# Antibody Fv Design Against a PaaI Family Thioesterase

The target is a PaaI family thioesterase from a Gemmatimonadota bacterium.

Target sequence: MYVSAPVNAFYRPQVSVAPREASIEIDLSPEFHHPLGAAHGSIYFKMLDDAAFFAAASLEREVFLLTASFTIHLFRPVSEGVLRAEGRVLHEGRTQYGAASELFDAQGRRIAAGSGVFLRSRTRLADLEAYRSSAGG

Starting Fv, numbered sequentially along each chain: VH: QVQLVQSGAEVKKPGASVKVSCKASGYTLTGYNIHWVRQAPGQRPEWMGWITFYNGETKYSQKFQDRVNLTRDTSASTVFMELINLRFEDTAIYYCIRGGIIAPWGQGTLVTVSS VL: EIVLTQSPLSLPVTLGQPASISCRSSQDVDENDPDNELNWFQQRPGQSPRRLIYKFSERASGVPDRFSGSGSGTDFTLRISRVEAEDIGVYYCMQKYNLTLTFGQGTRLEIK

Structure prediction before any mutation:
Amino acid sequence: MYVSAPVNAFYRPQVSVAPREASIEIDLSPEFHHPLGAAHGSIYFKMLDDAAFFAAASLEREVFLLTASFTIHLFRPVSEGVLRAEGRVLHEGRTQYGAASELFDAQGRRIAAGSGVFLRSRTRLADLEAYRSSAGG
Amino acid sequence: QVQLVQSGAEVKKPGASVKVSCKASGYTLTGYNIHWVRQAPGQRPEWMGWITFYNGETKYSQKFQDRVNLTRDTSASTVFMELINLRFEDTAIYYCIRGGIIAPWGQGTLVTVSS
Amino acid sequence: EIVLTQSPLSLPVTLGQPASISCRSSQDVDENDPDNELNWFQQRPGQSPRRLIYKFSERASGVPDRFSGSGSGTDFTLRISRVEAEDIGVYYCMQKYNLTLTFGQGTRLEIK
């Protein structure tokens, strides 16, 4: 947990993952104790990239994924309320996943969209767990 | 794979009202708008309105705006559609739909209006 | 008011043959407007409708690739490249515009 700058204080995503799909929500509303101005452009990218990444990662059991490319299109700004990104897998290959995501406001208006490619890396998930256990132990 | 569970079928007389519930089980509705449509036998689905779960904001189709009321209970992850002054032509299956790309539909609630 | 007109309303087809369903909107459906999109739904007997196509031509998850959507302006088409027995049902186009939903009359797909 961090108690740094106001932007960091209000970015508290709720993440839901299912096979081939992911959803990320944040609450920008002032009624939920965040004195926010217009949402920063990097928040849109982070939500879209993360939703697409988690969708792809839901299918990957062996290795860590790396973002090879991710492109976004912004349709409109938003200053308050709940933002939700929905990610989905476009295709599943031997070495990579294609995934897309869309960002919505609470009414369901499209705020932004993105898509990208996520590569299977050489870093195994099991090795990450073993490394952390060894480093902690 | 139904993620929205609606209340059971109802039989009503003309002039009465009905209130149909739609509950997300194990899912949050906070980031979604919820649409309501109805489908009379052999007819196309007909949009009635939506409610934004987060803040309760609503929009109604012009046809229904004087007779429909959408509400929600945030603690129960449930939305409600109330239709008043029922007529025979209101006999239909009523569906809730969560907005977004996946857009799951509830299982439907048959409301029969008969004397 | 937006009106969607589907044709045909009844479509008998032989298994293994292609099928096409048309949908015409009373107003332009501007694909550059993020609040304006054309969708296709399938309703099998006794079931809730399910989405086949969203955003004009995007296939929903789990929908076989024999289904495709196309069109622009006021005229849109759902194609089934090779009809299978499980495709029996009613097909609706739906326009989502500024968060409101408008459905076509439906096209009943039947096996000859």

Every structure and binding outcome described here comes from computational prediction, not from measurement.

## CDR-H1 and the target's A106–G108 loop

The first trial is VH N33P. The asparagine hydrogen-bonds to the backbone of target A106 and Q107 and rests against Q107. The mutant is superior by the score and becomes the best design so far. Proline gives up those bonds and packs against target Q107 and G108, while VL K96 gains a hydrogen bond to the G108 backbone. VH Y54 trades its bond to target S29 for contact with A106. A stiffer, better-fitting CDR-H1 may outweigh the lost bonds.

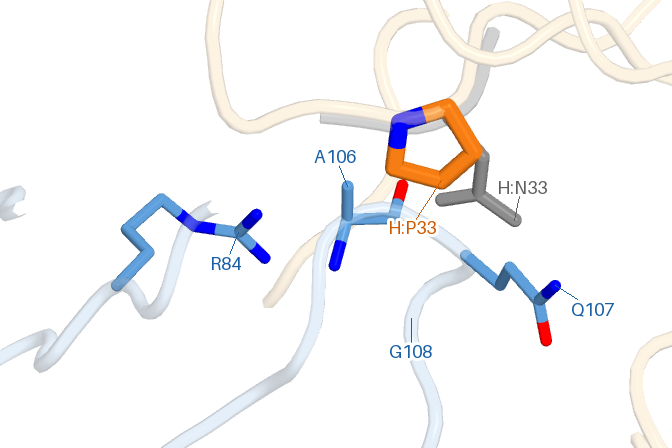
VH N33P near target A106, Q107 and G108, with the old side chain gray, the new one orange and target residues blue. Dashes in these pictures mark polar contacts in a single prediction; only those that persist from model to model count as bonds in the text.

## CDR-H3 and the strands around target E86

Trial 2 is VH I101L. The isoleucine lies against target E86, E102 and F104, and its backbone hydrogen-bonds to E86. Computed binding is essentially unchanged, so isoleucine stays. Leucine makes the same contacts, suggesting that the branching of this hydrophobic side chain matters little.

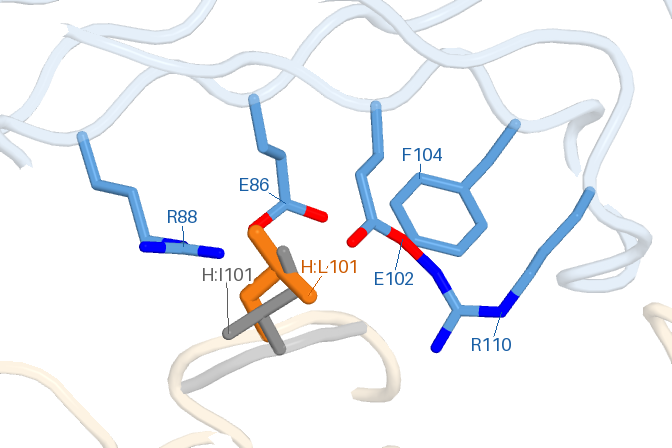
VH I101L with target E86, E102 and F104.

Trial 3, VH G100D, replaces a glycine that only grazes target R84 and E86. Computed binding goes down sharply, and the mutation is dropped. The aspartate sits near the like charge of E86, and VH I101 loses its contacts with target E86 and E102. Repulsion, added bulk or both probably displace the loop.

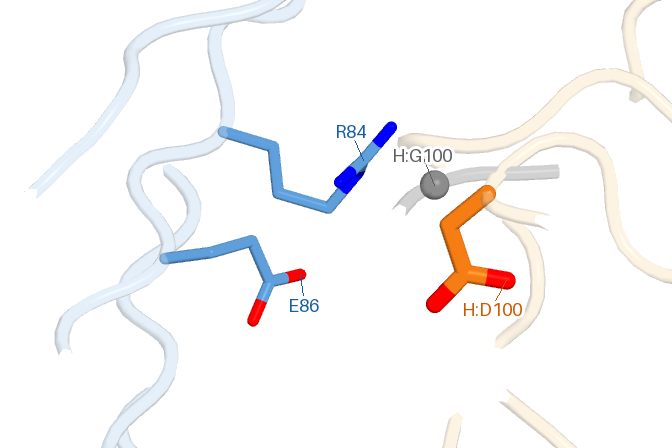
VH G100D with target R84 and E86.

## CDR-L1 and target R76

In trial 4, VL D35I, the original aspartate forms a salt bridge with target R76 and a hydrogen bond to the R110 backbone. This design is far inferior by the score and is discarded. The prediction yields no reliable binding arrangement, so new contacts cannot be described. Isoleucine can make neither polar interaction, which plausibly removes an anchor in this arginine-rich region.

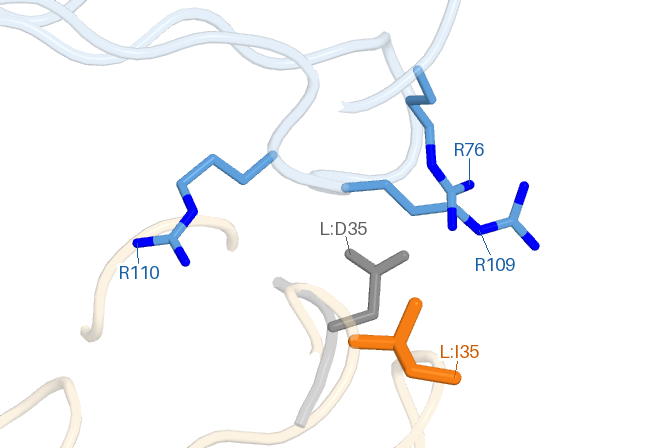
VL D35I with target R76, R109 and R110.

## CDR-H1 and the strand carrying target E25

Trial 5 tests VH T30R, where threonine makes only glancing contact with target E25 and V82. Computed binding goes up, and arginine joins VH P33 in the best design so far. It forms a salt bridge with target D27. The likely benefit is that a long, positive side chain reaches an acid that threonine leaves unused.

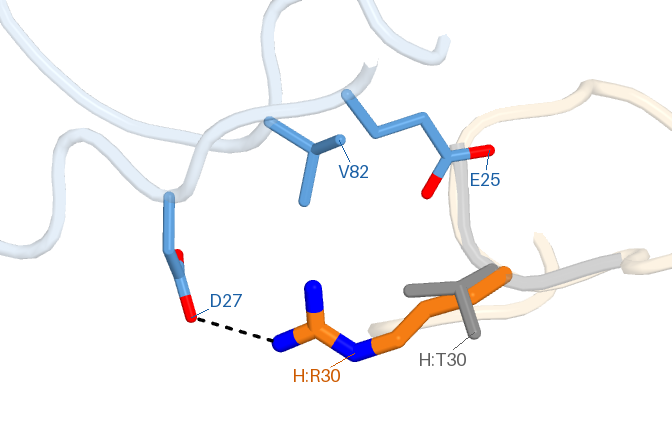
VH T30R with target E25, D27 and V82.

## CDR-L3 and target Q107–R109

Trial 6 is VL L99D. The leucine lies along target Q107, G108 and R109. By the score the mutant is inferior, so leucine remains. Aspartate gains a salt bridge with R109 but gives up the packing, and VL P34 loses contact with target R110. One charge pair apparently cannot replace broad contact with this loop.

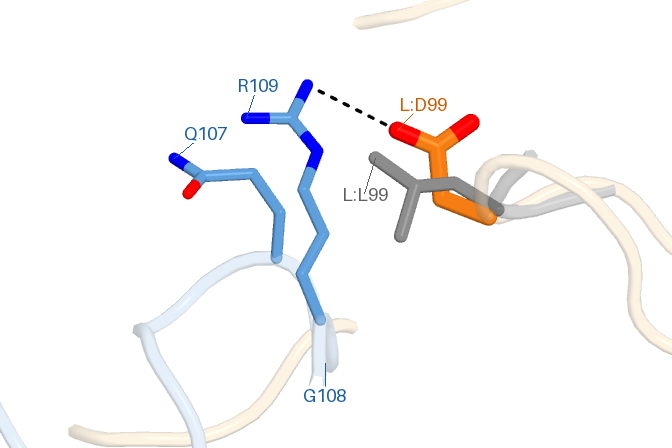
VL L99D with target Q107, G108 and R109.

## CDR-H3 and target E21

Trial 7, VH I102R, changes an isoleucine that rests on target E21. The score is about level, and the mutation is not kept. Arginine makes a salt bridge with E21, which may only just repay the lost packing and the cost of shedding water.

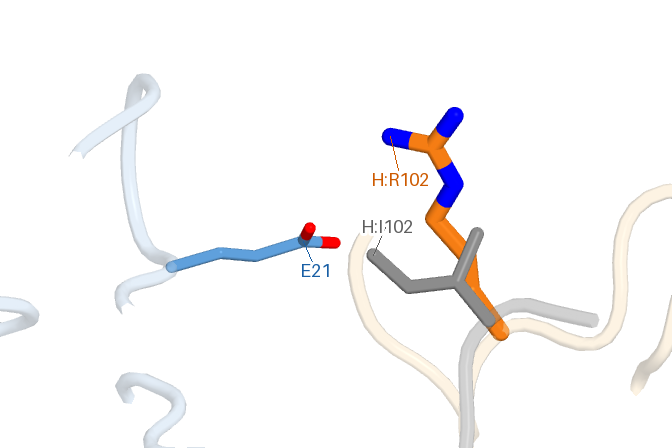
VH I102R with target E21.

## CDR-H2

Trial 8 is VH T52A, at a threonine touching target A106 and Q107. Computed binding holds roughly steady, and threonine stays. Alanine retains only the A106 contact; VH E57 now packs against Q107, and VH Y54 leaves A106. These small shifts may offset one another.

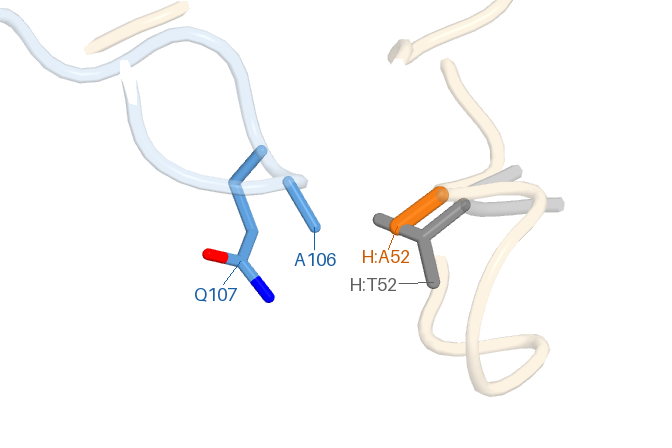
VH T52A with target A106 and Q107.

Trial 9, VH N55D, concerns an asparagine with no consistent target contact. The two designs are comparable by the score, so nothing is carried forward. Aspartate finds no lasting partner either, which probably explains why its charge matters little.

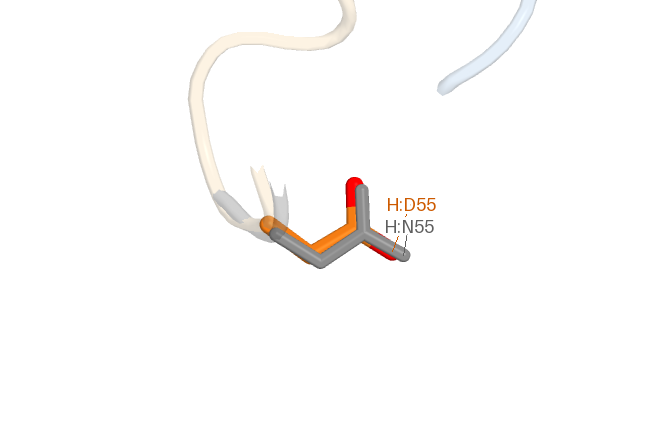
VH N55D, with no target residue close enough to draw.

## CDR-H1 and CDR-H3 against the target's strands

In trial 10, VH G31M, the glycine hydrogen-bonds through its backbone to target E25 and R84. Computed binding goes down steeply, and glycine is retained. Methionine touches target E25, I26 and V82 and keeps the R84 bond, but the E25 bond disappears, as does contact between VH Y54 and target A106. The bulky side chain probably disturbs a close backbone approach.

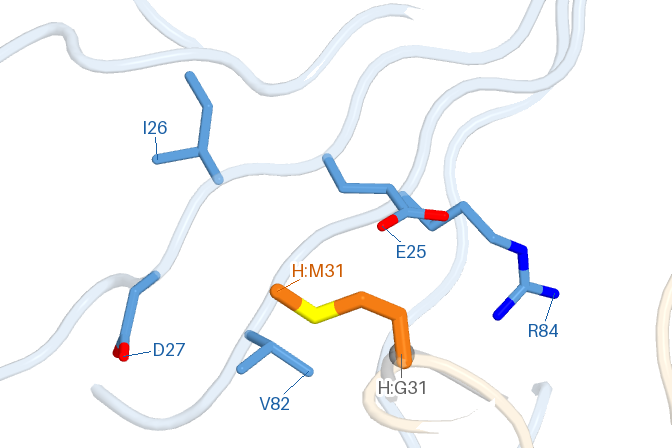
VH G31M with target E25, I26, V82 and R84.

Trial 11 is VH I101S, at the isoleucine that covers target E86, E102 and F104. The result is inferior by the score and is set aside. Serine keeps the backbone bond to E86 and adds another hydrogen bond to it, but loses the packing. VL P34 and VL S61 also lose packing on target R110 and E21, respectively. Since leucine is tolerated, hydrophobic bulk seems to be what counts.

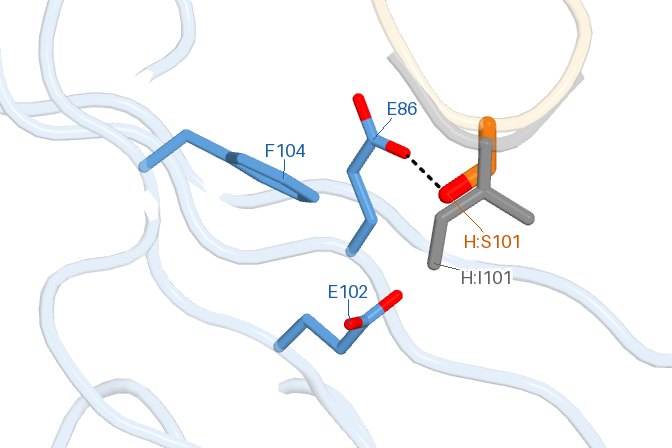
VH I101S with target E86, E102 and F104.

Trial 12 repeats VH I101L, now with VH R30 present and isoleucine still on target E86, E102 and F104. Computed binding shows no clear change, and isoleucine stays. Leucine again preserves the packing and backbone bond, supporting the same interpretation.

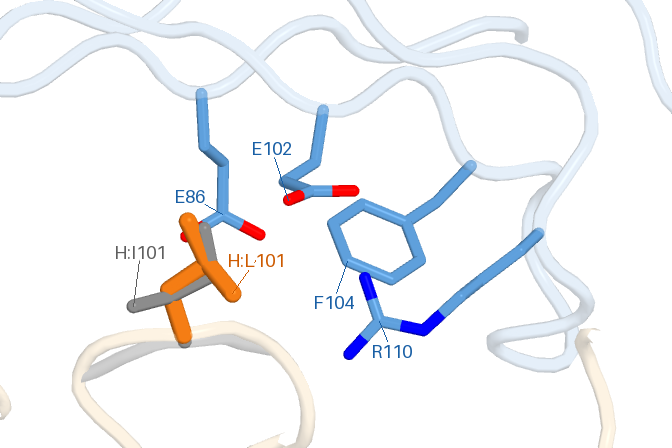
VH I101L with target E86, E102, F104 and R110.

Trial 13, VH G99T, alters a glycine that scarcely reaches target R84. Computed binding goes down, so the mutation is left out. Threonine merely brushes R84 and E86, but contacts shift elsewhere. VH I102 and VL P34 gain backbone hydrogen bonds to target E86 and R110, while VL P34, Y54 and S61 lose packing on target R110, R88 and E21, respectively. A reshaped CDR-H3 may reseat the Fv, though the contacts do not settle the cause.

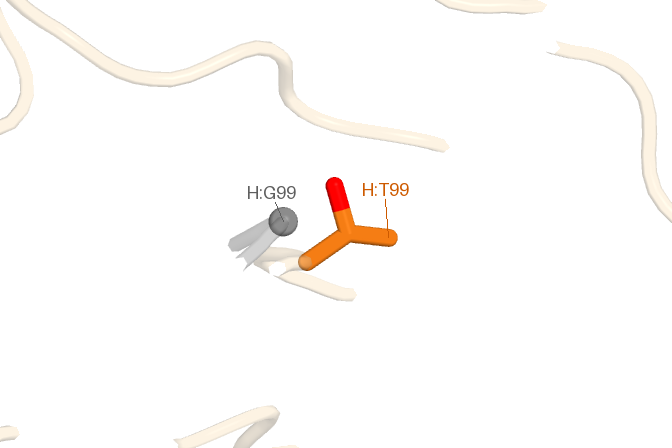
VH G99T, with no target residue near enough to show.

## CDR-H1 between target R84 and G108

Trial 14 is VH P33N, which puts the original asparagine in place of the proline lying against target Q107 and G108. It is inferior by the score, and proline stays. The backbone bonds to target A106 and Q107 return, but VL K96 loses its bond to G108 and VL P34 its contact with target R110. As in trial 1, overall fit seems to matter more than these local hydrogen bonds.

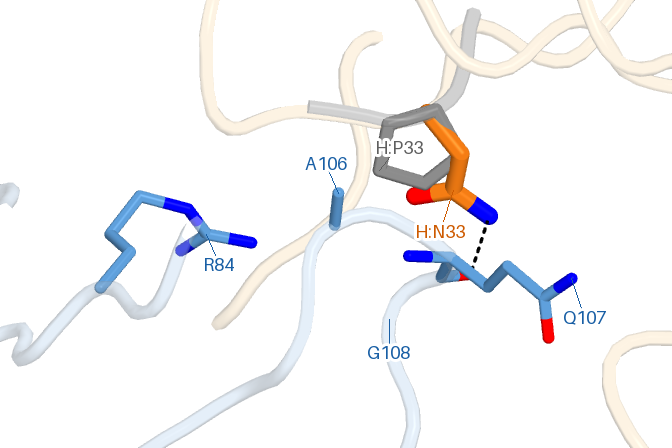
VH P33N with target A106, Q107 and G108.

Trial 15 tests VH Y32N, where tyrosine packs against target R84. Computed binding goes down, and tyrosine is kept. Asparagine still touches R84 and hydrogen-bonds to target E86, but VH G31 loses its R84 bond and VH R98 comes near that arginine's like charge. The aromatic ring may hold R84 in a favorable position.

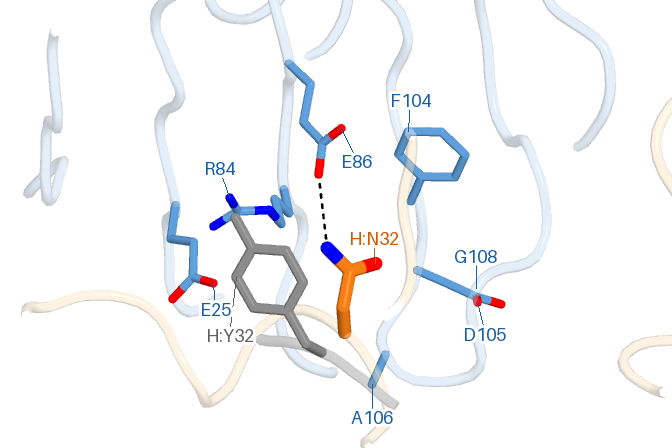
VH Y32N with target R84, E86 and F104.

## CDR-L2 and target E21

Trial 16 is VL S61T. The serine touches target E21 and hydrogen-bonds to it. Neither design is clearly superior by the score, so serine remains. Threonine loses the bond and packs against target R20 and E21, apparently an even trade.

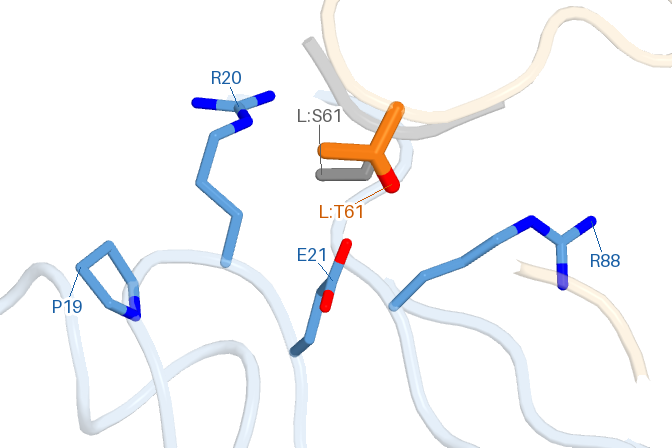
VL S61T with target R20 and E21.

## What the target asks of a binder

The best design overall is VH T30R + N33P, which is far superior to the start by the score and has a confidently predicted interface.

Final sequence: VH: QVQLVQSGAEVKKPGASVKVSCKASGYTLRGYPIHWVRQAPGQRPEWMGWITFYNGETKYSQKFQDRVNLTRDTSASTVFMELINLRFEDTAIYYCIRGGIIAPWGQGTLVTVSS VL: EIVLTQSPLSLPVTLGQPASISCRSSQDVDENDPDNELNWFQQRPGQSPRRLIYKFSERASGVPDRFSGSGSGTDFTLRISRVEAEDIGVYYCMQKYNLTLTFGQGTRLEIK

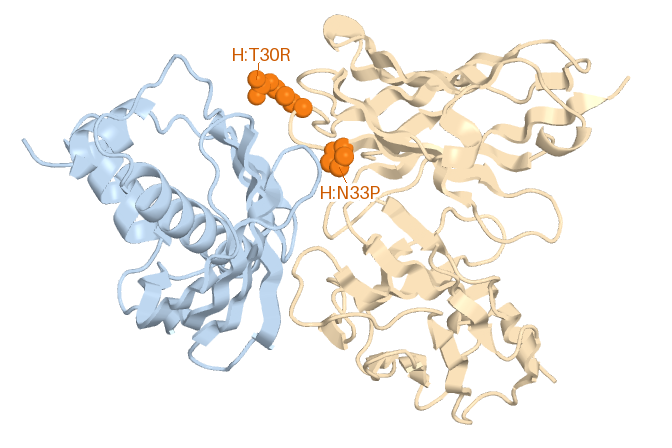
The final complex, with the target pale blue, the binder pale orange and side chains that differ from the start as orange spheres.

Along the target's strands, the predictions favor arginine at VH 30 to pair with D27, tyrosine at VH 32 against R84, and isoleucine or leucine at VH 101 over E86, E102 and F104. Glycine is preferred to the replacements tried at VH 31, 99 and 100.

Against the target's loops, they favor proline at VH 33 and leucine at VL 99 for packing around Q107 and G108, and aspartate at VL 35 facing R76 and R109. VH 52, 55 and 102 and VL 61 each tolerate the one substitution tested.

The predictions argue against bulk at the three glycines, an acid at VH 100 beside target E86, and removal of the acid at VL 35. They also disfavor trading large packing side chains for small polar ones, even when a new hydrogen bond or salt bridge appears.